Client: What surface does the binder cover on this Rhodanese-like protein from Actinomycetes?

The target sequence: MVVLDQRLLESCRRYVDDMPPRFNYMTSPELAKALESHPDAYFVLDNRTPEAYAAGHIPGAVNMWFKDVLSDSNLALLPRDKTIVIVCWVGHTASQLVALLGLLGFTVAGLQYGMGESPVPDSPRAGWRDLGLPLEKKIG

The starting 68-residue minibinder: GSSSSDEDEEERALKKMQIDALIEALKGLQEALAEDKDDDDEYKEERKEISELIDQLIAALRQLRAQQ

Structure prediction before any mutation:
Amino acid sequence: MVVLDQRLLESCRRYVDDMPPRFNYMTSPELAKALESHPDAYFVLDNRTPEAYAAGHIPGAVNMWFKDVLSDSNLALLPRDKTIVIVCWVGHTASQLVALLGLLGFTVAGLQYGMGESPVPDSPRAGWRDLGLPLEKKIG
Amino acid sequence: GSSSSDEDEEERALKKMQIDALIEALKGLQEALAEDKDDDDEYKEERKEISELIDQLIAALRQLRAQQ
Repeated sequence: MVVLDQRLLESCRRYVDDMPPRFNYMTSPELAKALESHPDAYFVLDNRTPEAYAAGHIPGAVNMWFKDVLSDSNLALLPRDKTIVIVCWVGHTASQLVALLGLLGFTVAGLQYGMGESPVPDSPRAGWRDLGLPLEKKIG
Repeated sequence: GSSSSDEDEEERALKKMQIDALIEALKGLQEALAEDKDDDDEYKEERKEISELIDQLIAALRQLRAQQ
């Protein structure tokens, strides 16, 4: 018999019961509007490399490289009272982290199409940079 | 109120699909963690602990799926 932690099972049950029909995603325009309207309701987690983050990130985003965000100490730093928005380059790692963090009881969504590669107006799969949305840089 | 039997069947099918997608996402993450075995040792033990947590989450999700 596999012995399961009952708290983990309950957390998984709650997440699955409340899960919307699609995974929790936000589009870049939706996030941009949300940050303008309710900036304190969101925690933007940029899980790209420190170099990518420094070169340009969503204003106010916090960088935790995806290998580092999975440590116990970094998971403990994530807010439980905000929506965590997970940002990658193009999105597939974000969906994996959304799954993990959602099952652990965080309110979390992935940024659809991530940061993107470059500004490309009106692309149907455009990420944050592709849409020309604001960037912040971290210069030493 | 209570839902009809057709709505219940659609809801159960959706939940099975959602659970399967969660399991696949967790397996993908677990594979990504294994690919970086050449990192310095700062996070090696934590990645092992996260992989074990992922195993437990997958087991829990499989149990929930079986109850659908």

Consultant: The binder's two helices cover a largely hydrophobic patch formed by the target's Leu8 to Phe23, Phe66 to Ser71, and Gln96 to Leu104. All structures and binding effects here are inferred by computation, not observed.

Client: The binder's Gln18 touches target Met19 and hydrogen-bonds to the Pro20 backbone, while its Leu53 meets target Leu8 and Leu104. True or false: the Gln18Trp, Leu53Phe design binds less tightly than the start.

Consultant: True, it is predicted to bind far less tightly. No reliable pose emerges. Either ring may be too bulky, and the start remains the working design.

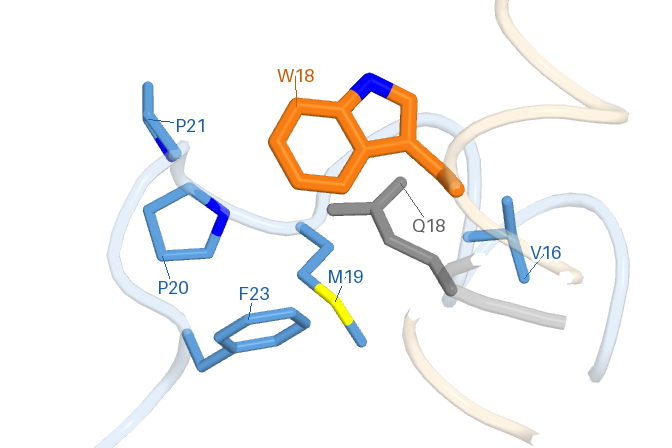
Gln18Trp near target Met19, Pro20 and Pro21, with the old side chain gray, the new one orange and target residues blue. In every panel, a dashed line is a polar contact in that particular model; the discussion ignores those that don't recur across predictions.

Client: Lys15 touches target Val16 and hydrogen-bonds to its backbone; Leu26 rests on target Ala99, Leu100 and Leu103. Explain what Lys15Arg with Leu26Met does to binding.

Consultant: It impairs predicted binding. Met26 keeps the same neighbors, but Arg15 loses the hydrogen bond, and binder Gln56 leaves target Leu8. Those losses may be the cost, and neither substitution stays.

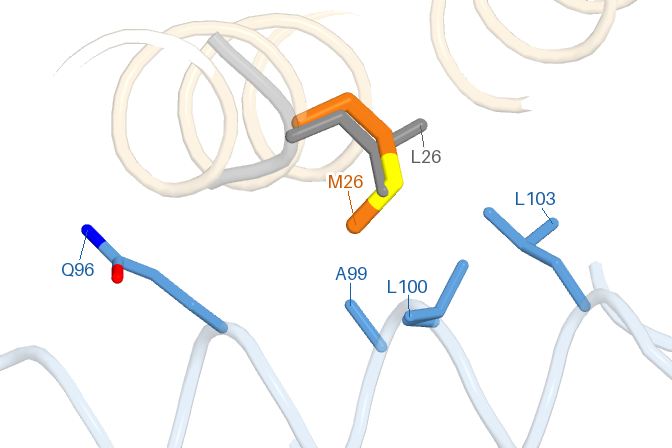
Leu26Met beside target Ala99, Leu100 and Leu103.

Client: Ala21 touches target Phe23, and the binder's Gln67 grazes target Arg13. Tell me whether Ala21Tyr with Gln67Glu gains or loses affinity.

Consultant: It gains predicted affinity and becomes the working design. Tyr21 lies against target Met19, and Glu67 forms a salt bridge with Arg13. Added hydrophobic coverage and charge pairing could both contribute.

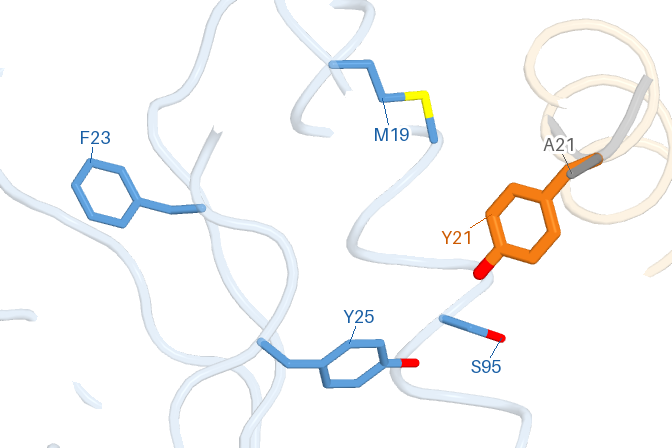
Ala21Tyr near target Met19 and Phe23.

Client: Glu46 touches target Ser71 and hydrogen-bonds to the Asp72 backbone, despite their like charges. Leu64 lies on target Leu9, Cys12 and Arg13. Could you estimate whether Glu46Val with Leu64Lys strengthens, weakens or preserves binding?

Consultant: Weakens it greatly, by this estimate, so both are dropped. The binder has no dependable placement. Valine cannot make that side-chain hydrogen bond, and lysine would bring positive charge beside Arg13; either might be responsible.

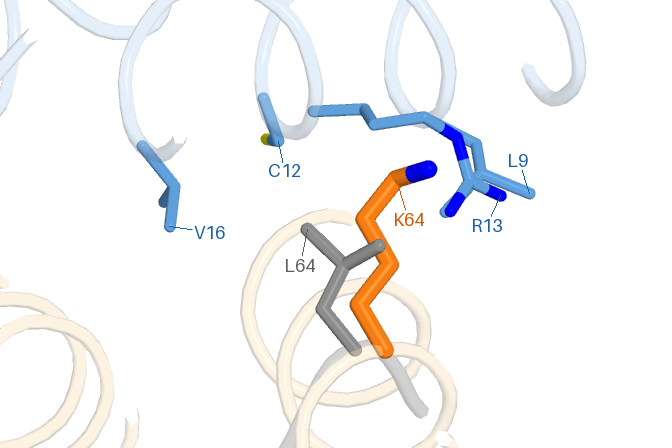
Leu64Lys laid onto the earlier pose, near target Leu9, Cys12 and Arg13.

Client: Lys15 bonds to the target's Val16 backbone, and Ala60 sits against target Leu9 and Cys12. True or false: Lys15Ile with Ala60Tyr binds less tightly than the working design.

Consultant: True, far less tightly in the prediction, and neither is kept. The pose is uncertain, but isoleucine has no polar tip, and tyrosine may not fit where alanine nestles against the target helix.

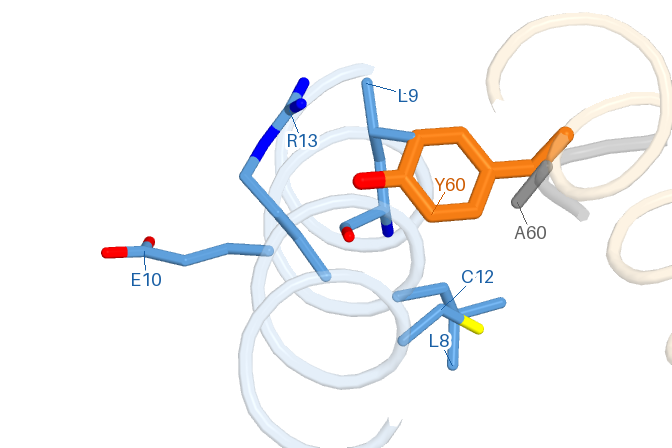
Ala60Tyr laid onto the earlier pose, near target Leu9 and Cys12.

Client: Leu22 contacts target Tyr15, Met19 and Ala99, and Glu67 pairs with target Arg13. Explain what Leu22Tyr with Glu67Pro does.

Consultant: It severely impairs computed binding, leaving no trustworthy pose, so we pass over it. Tyrosine may crowd a hydrophobic site, while proline removes the charge and could distort the second helix.

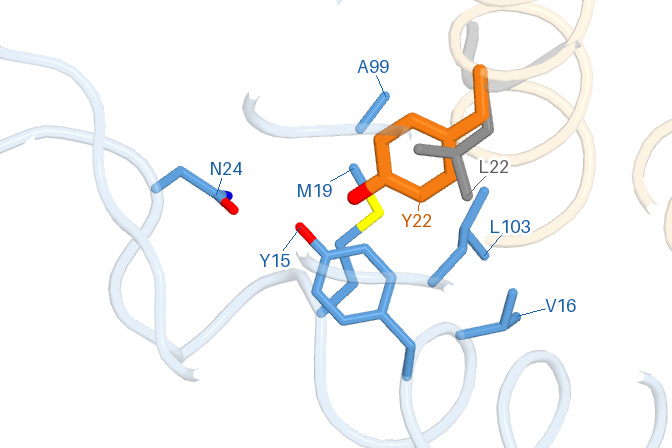
Leu22Tyr laid onto the earlier pose, among target Tyr15, Met19 and Ala99.

Client: Leu33 touches target Leu70, and Leu57 touches target Leu8 and Leu104. Tell me whether Leu33Glu with Leu57Phe gains or loses affinity.

Consultant: It loses predicted affinity and is set aside. Phe57 also reaches target Cys12, Leu100 and Leu103, but Glu33 makes no stable contact, and binder Leu53 slips off Leu104. Lost hydrophobic packing may outweigh the ring's wider reach.

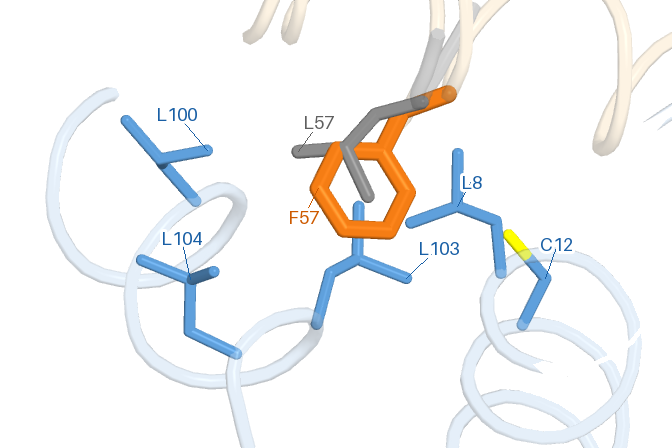
Leu57Phe among target Leu8, Cys12, Leu100, Leu103 and Leu104.

Client: Asp36, in the binder's loop, only brushes target Lys67, while Glu46 meets target Ser71 and Asp72. What is your best estimate for Asp36Leu with Glu46Val: stronger, weaker or preserved binding?

Consultant: Much weaker, by this estimate, so the working design stands. No clear pose forms. Both designs with Val46 fare this way, which casts suspicion on it, though each carries another substitution.

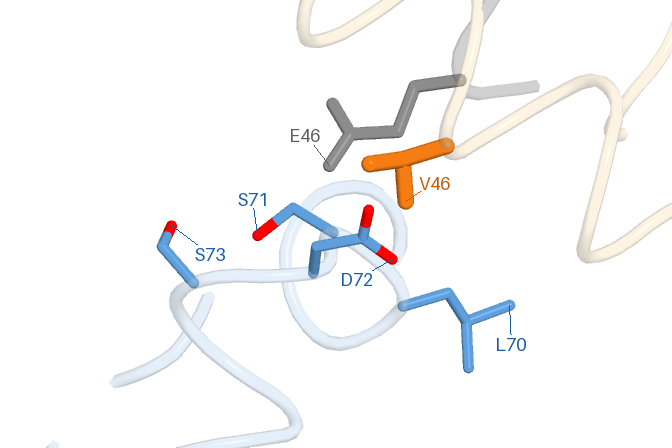
Glu46Val laid onto the earlier pose, near target Ser71 and Asp72.

Client: Leu22 sits among target Tyr15, Met19 and Ala99, and Glu46 bonds to the target's Asp72 backbone. True or false: Leu22Phe with Glu46Asp binds less tightly.

Consultant: True, the modelled binding is far weaker, and both are discarded. Phe22 adds contact with target Val16, but binder Leu57 leaves target Leu104. The shorter Asp46 loses the hydrogen bond while staying near Asp72's negative charge. Unrelieved repulsion or an oversized ring could explain it.

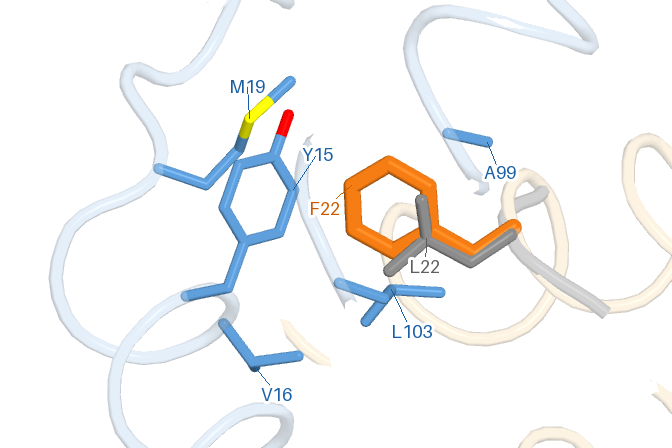
Leu22Phe among target Tyr15, Val16, Met19 and Ala99.

Client: Ile19 leans on target Val16, and Glu67 forms its salt bridge with target Arg13. Explain the effect of Ile19Val with Glu67Lys.

Consultant: They sharply impair predicted binding and are not carried forward. With no credible pose, I can only infer that lysine would repel Arg13 and that valine would cover less of Val16.

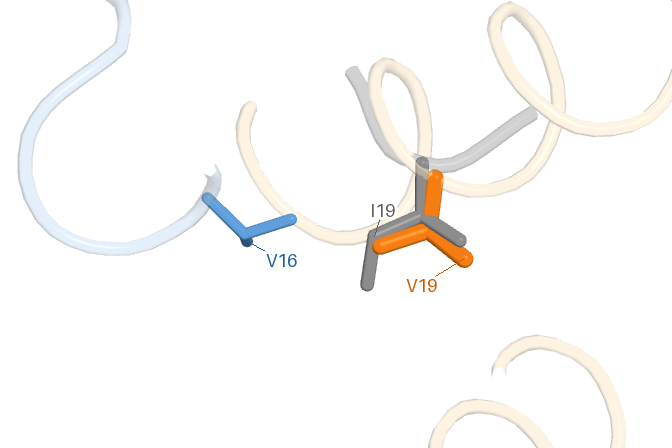
Ile19Val laid onto the earlier pose, beside target Val16.

Client: Leu53 contacts target Leu8 and Leu104, and Gln56 also touches Leu8. Tell me whether Leu53Arg with Gln56Met gains or loses affinity.

Consultant: It loses affinity in the model, so we keep neither. Arg53 forms a salt bridge with target Asp72 and a hydrogen bond to the Leu70 backbone, while Met56 merely skims target Leu4 and Leu8. The polar gains apparently do not repay the lost packing.

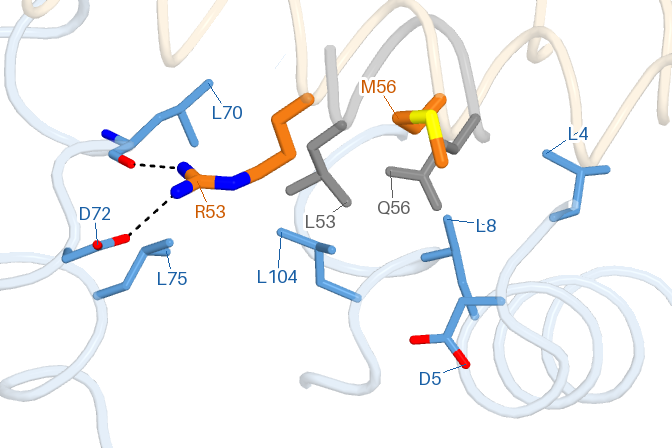
Leu53Arg and Gln56Met near target Leu8, Leu70, Asp72 and Leu104.

Client: Leu26 now rests on target Leu100 and Leu103, and Gln56 on target Leu8. Could you estimate whether Leu26Ala with Gln56Leu strengthens, weakens or preserves binding?

Consultant: Weakens it greatly, by this estimate, and the working design is unchanged. The complex is poorly defined. Alanine probably leaves a gap over the target's leucines, although Leu56 may share the blame.

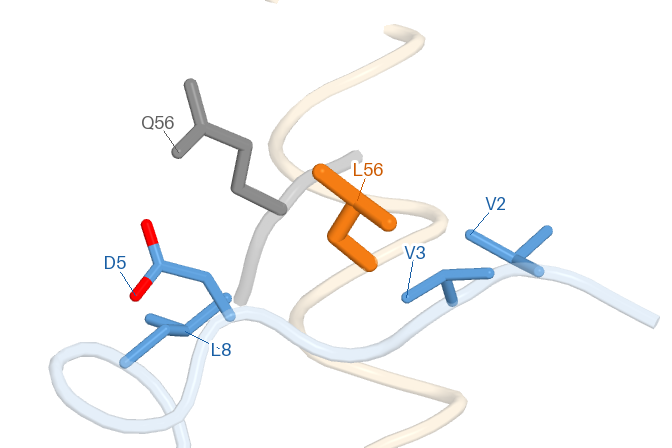
Gln56Leu near target Asp5 and Leu8.

Client: Ala25 touches target Gln96, and Leu29 contacts target Phe66, Leu70, Gln96 and Leu100. True or false: Ala25Gln with Leu29Phe binds less tightly.

Consultant: False; it is predicted to bind more tightly, and becomes the working design. Gln25 hydrogen-bonds to target Ser95 and lies along Gln96 and Ala99. Phe29 exchanges Leu70 for Leu97, and the backbone of binder Ala32 gains a hydrogen bond to target Lys67. The larger side chains plausibly fill this region better, though their shares cannot be separated.

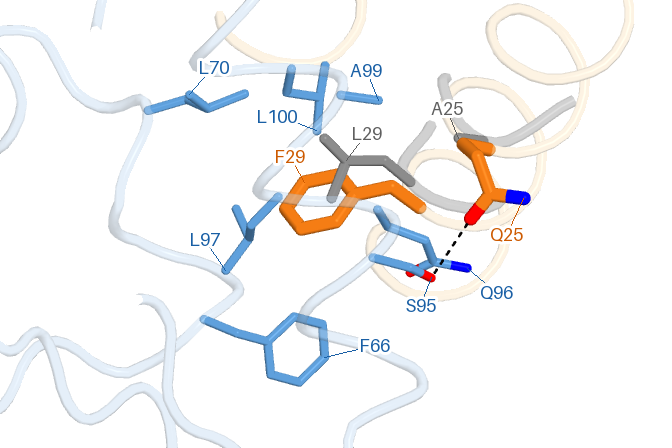
Leu29Phe and Ala25Gln near target Phe66, Ser95, Gln96, Leu97 and Leu100.

Client: Leu14 has no lasting target contact here, and Gln18 touches target Met19 and bonds to the Pro20 backbone. Explain what Leu14Trp with Gln18Lys does.

Consultant: It leaves predicted binding about unchanged, so it is not adopted. Trp14 reaches target Pro21, and Lys18 bonds to the target's Val16 and Met19 backbones. Binder Lys15 trades its Val16 bond for a salt bridge with target Asp17, while binder Ala32 and Glu46 lose hydrogen bonds. Gains and losses seem to cancel.

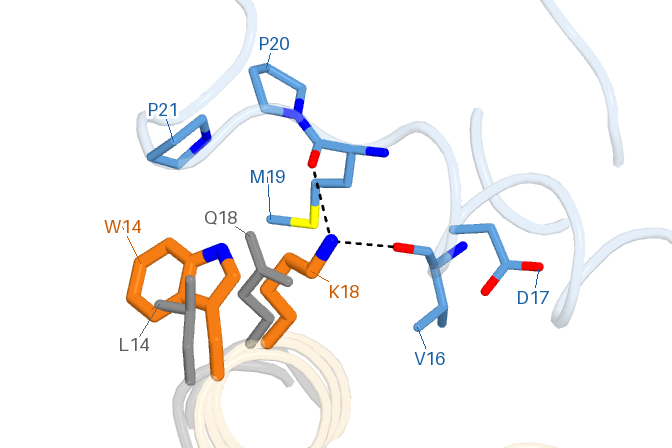
Gln18Lys and Leu14Trp near target Val16, Met19, Pro20 and Pro21.

Client: Gln18 meets target Met19 and Pro20, and Leu64 covers target Leu9, Cys12 and Arg13. Tell me whether Gln18Lys with Leu64Ile gains or loses affinity.

Consultant: Neither; computed affinity is about the same, and the working design stays. Ile64 keeps leucine's partners, and Lys18 and Lys15 rearrange as before. Position 64 apparently accepts a similar hydrophobic residue, and position 18 another hydrogen-bond donor.

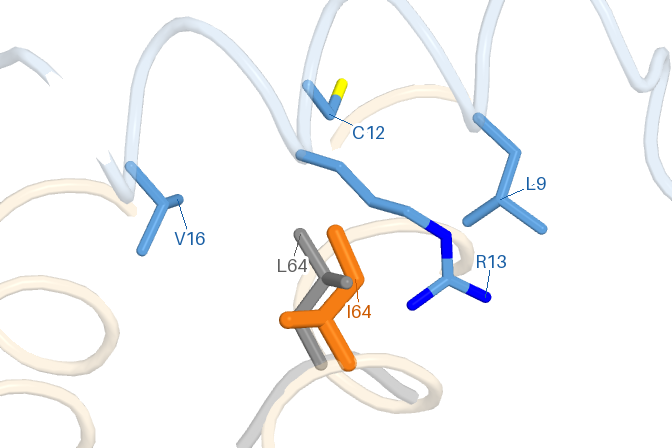
Leu64Ile beside target Leu9, Cys12 and Arg13.

Client: Gln25 bonds to target Ser95 and touches Gln96 and Ala99, while Ile50 lies on target Leu70 and Ser71. Could you estimate how binding fares with Gln25Pro and Ile50Thr?

Consultant: It weakens, by this estimate, and both are dropped. Pro25 retains only Gln96, and Thr50 only Leu70; binder Ile54 also leaves Leu70. Proline may strain the first helix, and threonine offers less hydrophobic surface.

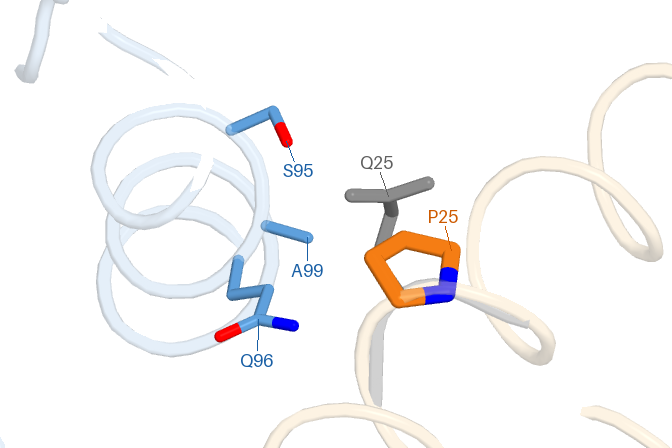
Gln25Pro near target Ser95, Gln96 and Ala99.

Client: Lys15 bonds to the target's Val16 backbone, and Phe29 contacts target Phe66, Gln96, Leu97 and Leu100. True or false: Lys15Ser with Phe29Leu binds less tightly.

Consultant: True, in the prediction, so neither stays. Ser15 scarcely reaches Val16. Leu29 keeps the same partners, but binder Gln25, Leu26 and Ala32 each lose some contact. Either shortened side chain could be loosening the first helix's hold.

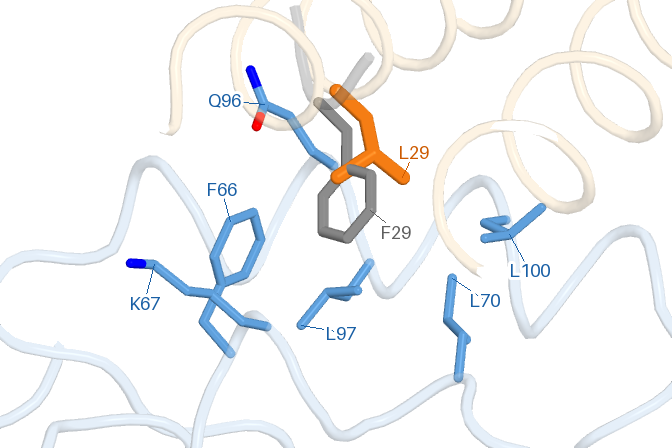
Phe29Leu among target Phe66, Gln96, Leu97 and Leu100.

Client: Which design is best overall?

Consultant: The one carrying Ala21Tyr, Ala25Gln, Leu29Phe and Gln67Glu. It has a confidently modelled interface and is predicted to bind far better than the start.

Its sequence: GSSSSDEDEEERALKKMQIDYLIEQLKGFQEALAEDKDDDDEYKEERKEISELIDQLIAALRQLRAEQ

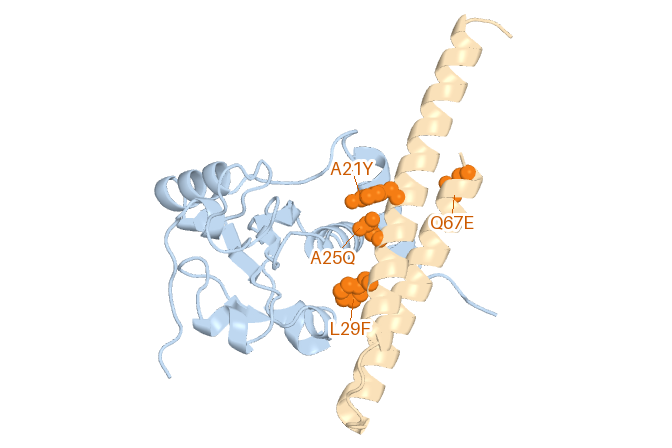
The final complex, with the target pale blue, the binder pale orange and the substituted side chains as orange spheres.

Client: What does this target want from a binder?

Consultant: The predictions favor a hydrophobic center with well-matched polar edges, although paired substitutions leave individual effects uncertain. On the first helix, they favor leucine at 22 and 26 and phenylalanine at 29, covering the target from Tyr15 across Leu100 to Phe66, with Ile19 and Tyr21 against target Val16 and Met19. On the second, they favor aliphatic residues at 50, 53 and 57 against target Leu70, Leu104 and Leu8, a small residue at 60, and leucine or isoleucine at 64.

At the edges, they favor lysine at 15 and glutamine or lysine at 18 for the target's Val16 to Pro20 stretch, glutamine at 25 for target Ser95, and glutamate at 46 and 67 for target Ser71 and Arg13.

They disfavor designs with rings at 18, 22, 53 or 60, charges replacing the leucines at 33, 53 or 64, shorter side chains at 15, 26 or 46, lysine facing target Arg13, or proline within a helix. Extra contacts alone do not guarantee better predicted binding.